# A nanobody against the helical face of a gp6-like connector protein

A tyrosine on a helix, flanked by hydrophobic and charged neighbours, marked this site on the phage gp6-like head-tail connector protein from Candidatus Saccharibacteria.

Target sequence: MDYLERAKLINKVIEDGHEIIDKMRPISKLSELEELALDIDSYADFVNENFGEPSDVSDGKWCSLMTSLYVALDWKRNSLYPENSDYEPTQNLAKQFMDGFIDELDGESWV

Starting nanobody (VHH): EVQLVESGGGLVQPGGSLRLSCAASGFSFFFNPMSWVRQAPGKGLEWVATIYPDGIEKYYVDSVKGRFTISRDNAKKSLYLQMNSLRAEDTAVYYCARLYTGPGSGNVEEIIRHRGQGTLVTVSS

Computed backbone of the complex, before any changes:
Amino acid sequence: MDYLERAKLINKVIEDGHEIIDKMRPISKLSELEELALDIDSYADFVNENFGEPSDVSDGKWCSLMTSLYVALDWKRNSLYPENSDYEPTQNLAKQFMDGFIDELDGESWV
Amino acid sequence: EVQLVESGGGLVQPGGSLRLSCAASGFSFFFNPMSWVRQAPGKGLEWVATIYPDGIEKYYVDSVKGRFTISRDNAKKSLYLQMNSLRAEDTAVYYCARLYTGPGSGNVEEIIRHRGQGTLVTVSS
């Protein structure tokens, strides 16, 4: 894959990652979140198809990014359980993990 | 198509060990959380463990902590469960699952995406 093709694919990863989080933040129903989870799986498929096997990306960056996204998804899900809907620490953790994914996604170390 | 093929189940005495394996294909294994779930005879599905793409972040149901170890080999697209100090209550069909769950998740049937045919573990004296 040449440098220009790689740069275009990285830009798409960044753009689609932002769209996923923009959709995630306002979700208030578990059913809506599970629909978004399908989009997250498709996003993971796109990353895998274009950046190869983990051994090709063994620098850990892509695995770290995808781990961050799925951890954010899990904490968002936790924040939507009825017992947690008014529990500020769980809501704050969900926000922190979503923000953390965006910070990693916007990072300058895409090589 | 998504395929998950479990193996390694069998009959074992209490206190024994087994290692379950799962071969995955048809989806982006490398960047997905993977889980083991189990179903005891006549019971619903119970989440057992989850491992995240980096192979480091791992979560377990309390009843198996310290006895079971989940692991993955992303190059081989394989998921594993090392089960030590087995007890009769661990008797179940074990399923490899594409399941994005973490701490506090309880209702596996509502959030499970894909699972295999399962492998039977029988712990019996």

All structures were modelled, and every verdict on binding was a prediction drawn from them, not a measurement. Numbering ran sequentially along each chain, without an antibody scheme. Each candidate was compared with the reference, the best design up to that point.

## The binder loops along the target helices

The first candidate was D54Q/Y100M. Binder Asp54, in CDR2, had no steady partner, while Tyr100, in CDR3, rested against target Arg77. The pair came out behind in the prediction. No reliable binding arrangement emerged, and neither change could be blamed individually.

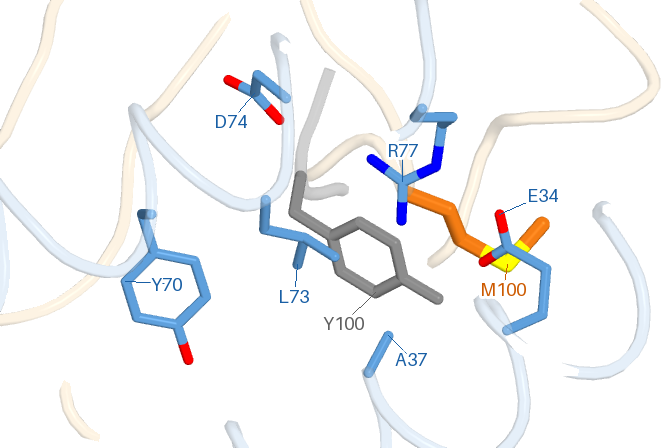
Y100M near target Glu34, Tyr70 and Arg77, with the old side chain gray, the new one orange and target residues blue. Here and below, any dashes link polar atoms that lie close in one sampled model; the text goes by what most predictions agree on, which may be fewer bonds.

Y52T/D54L altered the same aspartate along with binder Tyr52, which lay against target Val71. Predicted affinity decreased sharply, and the binder's placement became uncertain. Threonine may have been too short to replace the ring.

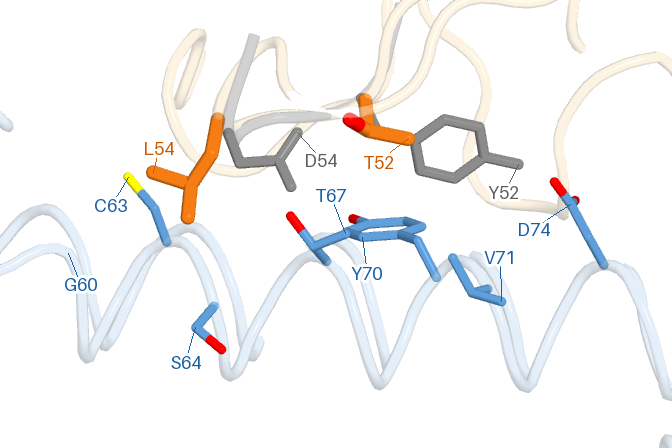
Y52T/D54L laid onto the reference pose, near target Thr67, Tyr70 and Val71.

Y52I changed only that contact with target Val71. The calculation strongly disfavored it and settled on no convincing complex. Hydrophobicity alone apparently could not substitute for tyrosine's reach, flat ring or hydroxyl.

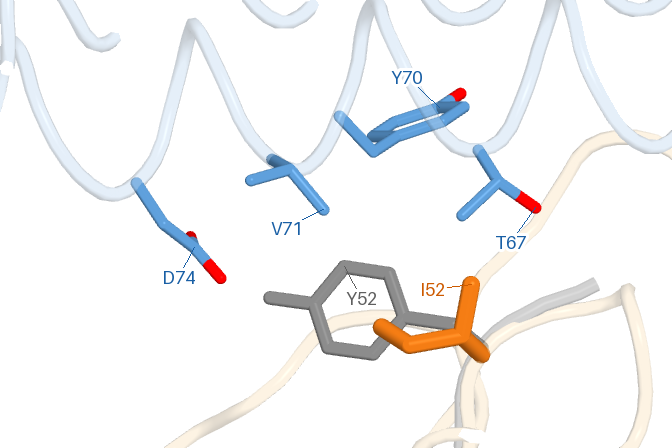
Y52I laid onto the reference pose, beside target Val71 and Asp74.

F31N put a small amide in CDR1, where phenylalanine had nestled among target Ala44, Asn48, Trp62, Cys63 and Met66. It was predicted to weaken binding. The new contacts were uncertain, but asparagine probably filled this largely nonpolar pocket poorly.

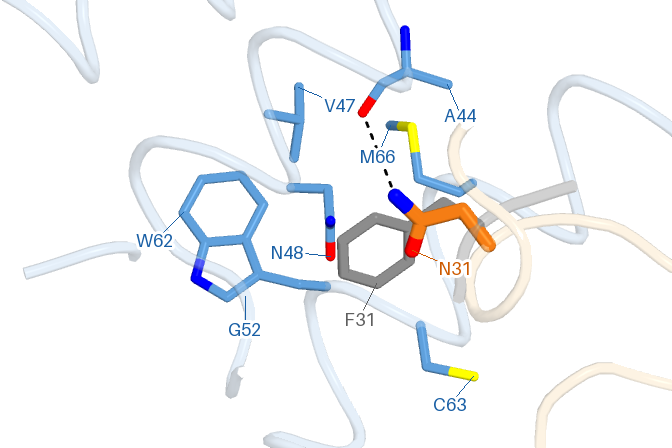
F31N among target Asn48, Trp62, Cys63 and Met66.

D54G removed a binder side chain that had no lasting target contact. This candidate came out far behind in the prediction, without a dependable pose. The contacts did not explain why, though glycine may have loosened CDR2.

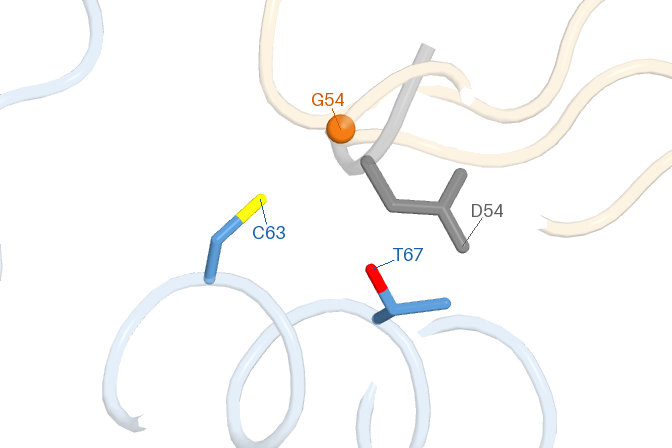
D54G near target Cys63 and Thr67.

D54A/R113H paired alanine at that position with a change to binder Arg113, which grazed target Glu34. The combination was computed to be unfavorable. Its placement was unresolved, and the sparse original contacts offered little explanation.

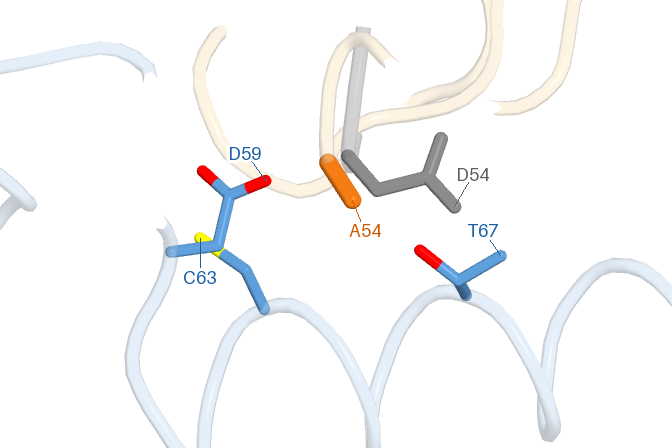
D54A near target Asp59, Cys63 and Thr67.

F31R/P53L/P103E replaced the binder's pocket phenylalanine, a proline touching target Thr67, and a CDR3 proline with no steady partner. Predicted affinity decreased greatly, and no trustworthy pose remained. Burying a charge beside target Trp62 was one plausible cost.

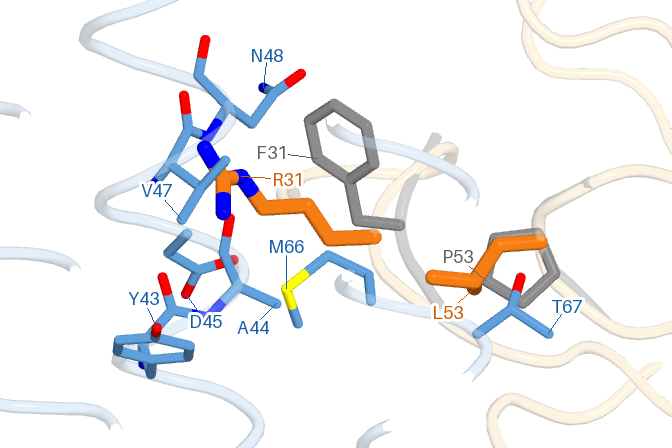
F31R/P53L laid onto the reference pose, near target Asn48, Met66 and Thr67.

In P33L/Y52T/R98D, the original binder residues had respectively touched target Tyr70, touched Val71 and formed a salt bridge with Asp41. The calculation heavily disfavored the set and left its orientation doubtful. Lost packing and repulsion between aspartates could both have contributed.

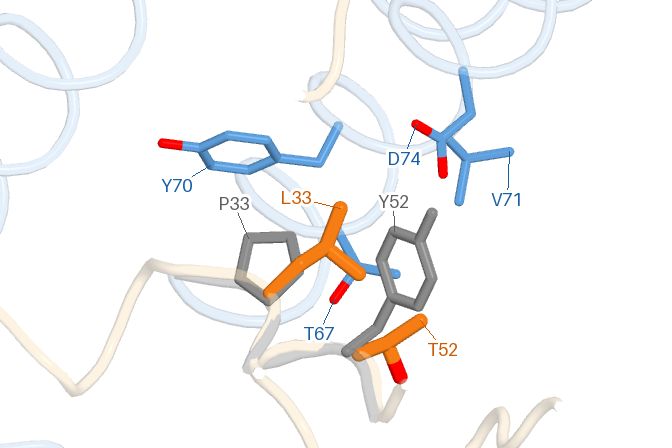
P33L/Y52T laid onto the reference pose, beside target Tyr70 and Val71.

## The flanks of the site

F30S/I111Y exchanged binder Phe30, which leaned on target Pro54, and binder Ile111, which brushed target Arg77. It was predicted to strengthen binding greatly and became the reference. In a shifted pose, binder Ser30 skimmed target Cys63, and binder Tyr111 lay against target Arg77 and Tyr81. Binder Pro53 gained packing with target Cys63 and Met66, while the binder's Gly102 backbone hydrogen-bonded to target Arg77. Less bulk on one flank and more on the other may have reseated the loops, but neither change was tested alone.

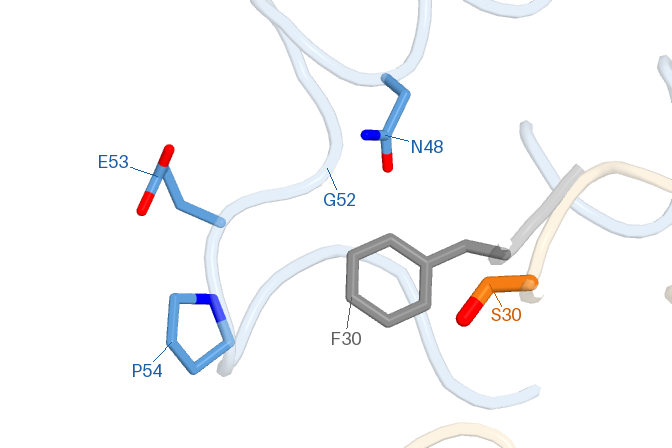
F30S near target Asn48, Gly52, Glu53 and Pro54.

R113N replaced an arginine that now formed a salt bridge with target Asp41. Predicted affinity decreased steeply. Asparagine found no steady partner, the pose moved, and binder Gly102 lost its bond to target Arg77. The charge pair had probably helped position CDR3.

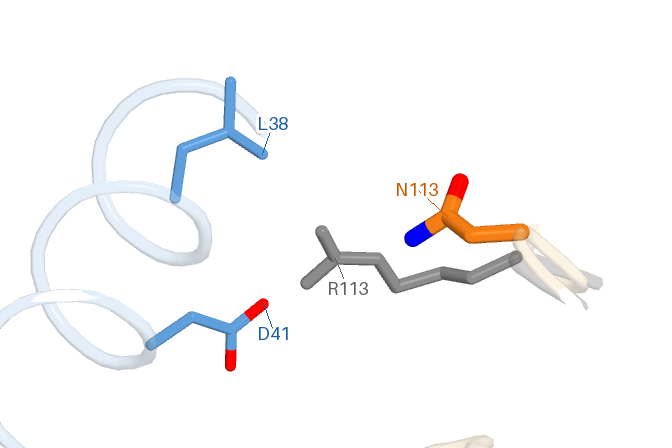
R113N beside target Leu38 and Asp41.

S28K/F31E introduced opposite charges into CDR1. Binder Ser28 had hydrogen-bonded to target Asp45 and touched Asn48, while binder Phe31 filled the pocket, now including target Val47 and Gly52. The pair was computed to be highly unfavorable and could not be placed reliably. As with asparagine and arginine, the pocket seemed a poor home for glutamate.

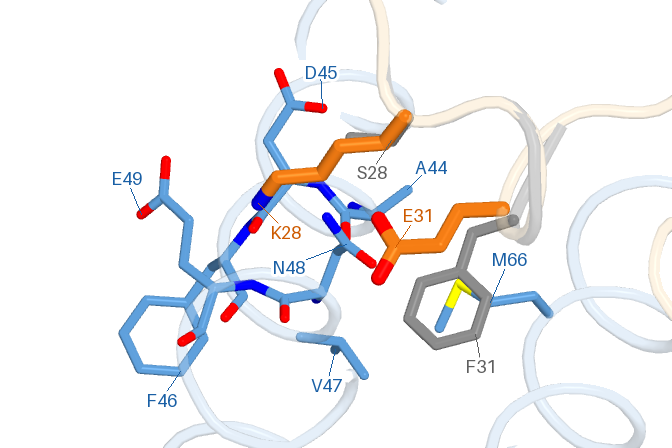
S28K/F31E laid onto the reference pose, near target Asp45, Asn48 and Met66.

## Around target Tyr70 and Arg77

P33L/Y111E/R113K changed the binder proline on target Tyr70, the tyrosine on target Arg77 and Tyr81, and the arginine paired with target Asp41. It came out far behind in the prediction. Yet leucine and lysine kept their predecessors' partners, and glutamate formed a salt bridge with target Arg77. Lost packing against target Tyr81 or lost proline rigidity may have mattered, although the contacts hardly explained so large a decline.

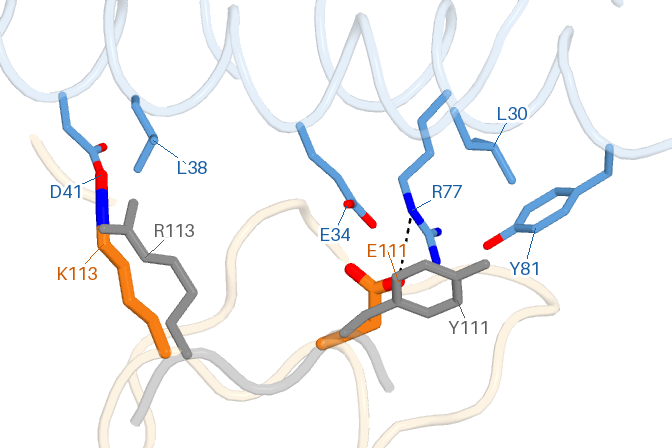
Y111E/R113K near target Asp41, Arg77 and Tyr81.

Before S30Q/Y52S/Y100R, binder Ser30 grazed target Cys63, and binder Tyr100 covered target Glu34 and Leu38. Binder Tyr52 spanned target Thr67, Tyr70, Val71 and Asp74, hydrogen-bonding to the last. The changes were predicted to weaken binding severely, leaving no credible pose. Losing Tyr52 was a likely contributor, given the earlier Y52I result.

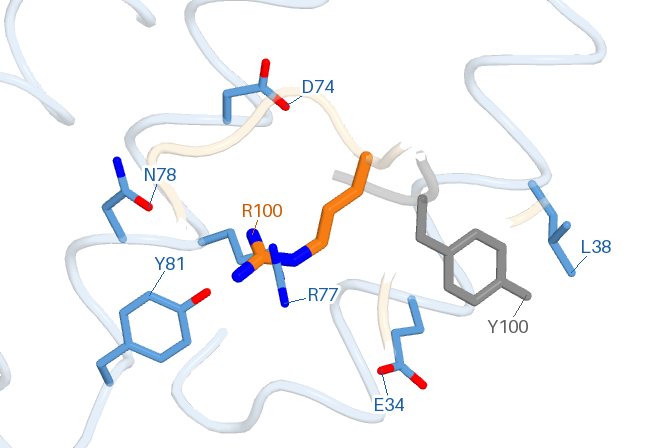
Y100R laid onto the reference pose, near target Glu34, Leu38 and Arg77.

P33Y placed an aromatic ring where proline had met target Tyr70. It was strongly disfavored by the calculation, and its contacts could not be established. As with leucine, a larger residue may have disturbed a compact turn in CDR1.

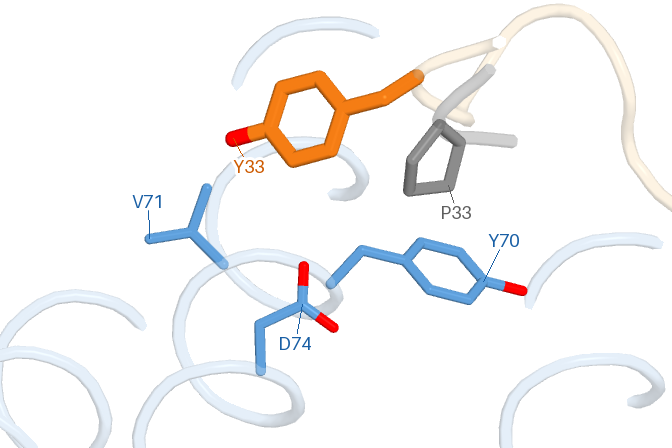
P33Y beside target Tyr70, Val71 and Asp74.

## The acidic helix and the rim

Y100K substituted lysine for the ring lying on target Glu34 and Leu38. Predicted affinity increased, and this candidate became the reference. The lysine only brushed target Ala37, while binder Ser30 gained contact with target Val57. Positive charge may have suited the acidic surroundings, although no new salt bridge appeared.

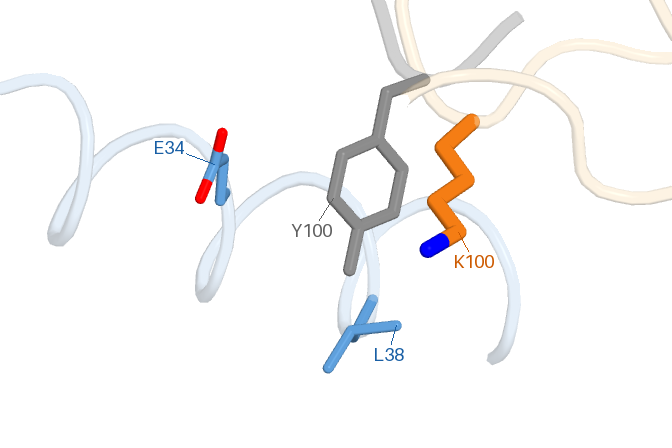
Y100K near target Glu34 and Leu38.

S28G/R113Y replaced the serine then hydrogen-bonded to target Asn48 and the arginine paired with target Asp41. It was computed to be unfavorable. Glycine scarcely reached target Asn48, tyrosine had no steady partner, and binder Ser30 lost target Val57. Echoing R113N, the missing salt bridge probably contributed.

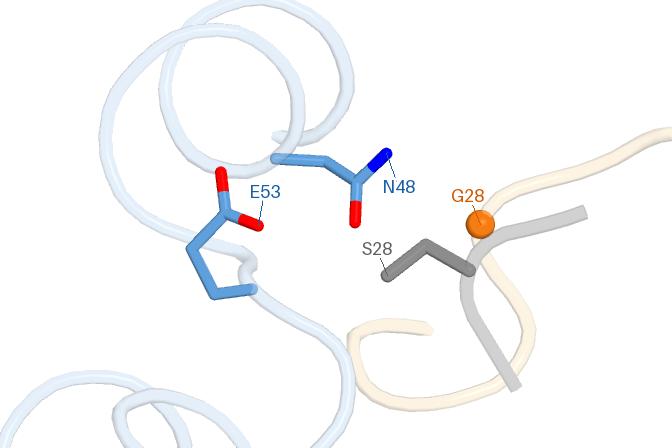
S28G near target Asn48 and Glu53.

E57T/G102L altered binder Glu57, which touched target Thr67, Val71 and Phe97, and binder Gly102, whose backbone bonded to target Asp74. The pair came out behind in the prediction. Leucine kept that bond and added packing, and the binder's Gly104 backbone bonded to target Tyr81. However, threonine barely reached target Thr67 and Val71, and binder Ser30 lost target Val57. These losses, or reduced loop flexibility, may have outweighed the gains.

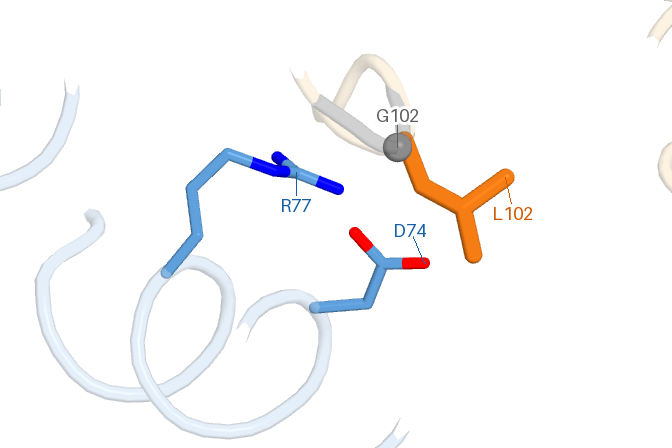
G102L beside target Asp74 and Arg77.

E57V/R98K/S105T changed the same glutamate, binder Arg98, by then without a steady partner, and binder Ser105, which grazed target Asn84. The calculation favored this candidate, and all three changes were kept. Valine rested on target Thr67, lysine formed a salt bridge with target Asp41, and threonine skimmed target Tyr81 and Glu83. Binder Ser28 and Arg113 gained packing against target Asp45 and Leu38 respectively, while binder Ser30 lost target Val57. The added charge pair was a plausible cause, but it was not isolated.

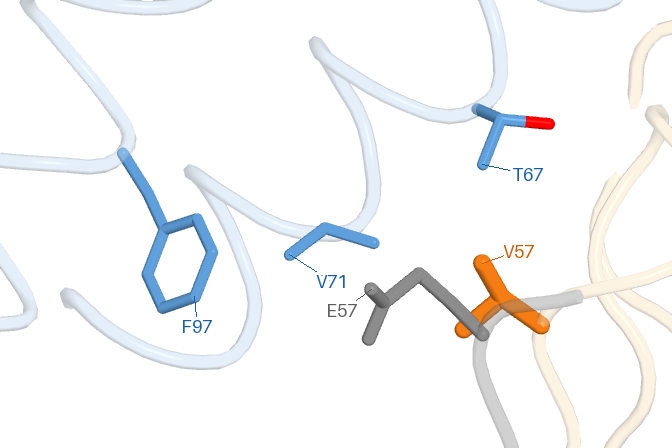
E57V near target Thr67, Val71 and Phe97.

## The whole interface

That candidate was the best overall. Carrying F30S/E57V/R98K/Y100K/S105T/I111Y, it came out far ahead of the start in the prediction, with a confidently modelled interface.

Final sequence: EVQLVESGGGLVQPGGSLRLSCAASGFSFSFNPMSWVRQAPGKGLEWVATIYPDGIVKYYVDSVKGRFTISRDNAKKSLYLQMNSLRAEDTAVYYCAKLKTGPGTGNVEEYIRHRGQGTLVTVSS

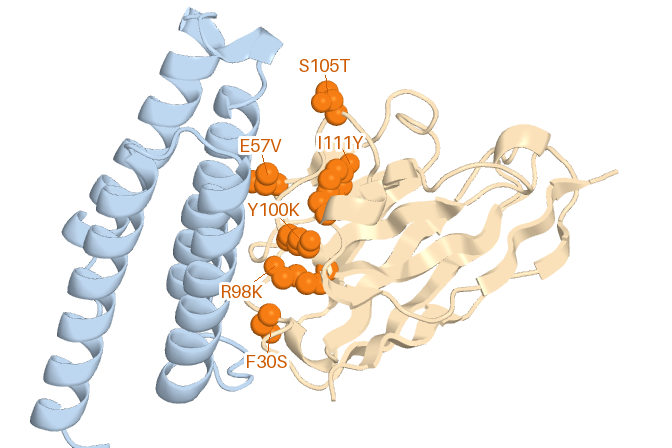
The final complex, with the target pale blue, the binder pale orange and side chains differing from the start as orange spheres.

The predictions favored two aromatic anchors on the binder: Phe31 in the pocket around target Trp62 and Met66, and Tyr52 across target Thr67, Tyr70 and Val71, with a hydrogen bond to Asp74. Compact binder residues supported them, with Pro33 on target Tyr70, Pro53 and Asp54 at target Thr67, and Ser28 bonded to target Asp45.

In CDR3, the preferred arrangement set long, positive side chains, Lys98 and Arg113, against target Asp41, while the backbone of binder Gly102 and Pro103 bonded to target Arg77. Lysine was favored over tyrosine at binder position 100. Binder Ser30 and Tyr111 were favored as a pair, although neither ranked among the main final contacts.

The calculations argued against polar or charged residues at binder position 31, smaller nonaromatic ones at 52, extra bulk at 33, replacement of Asp54, and loss of the positive charge at 113.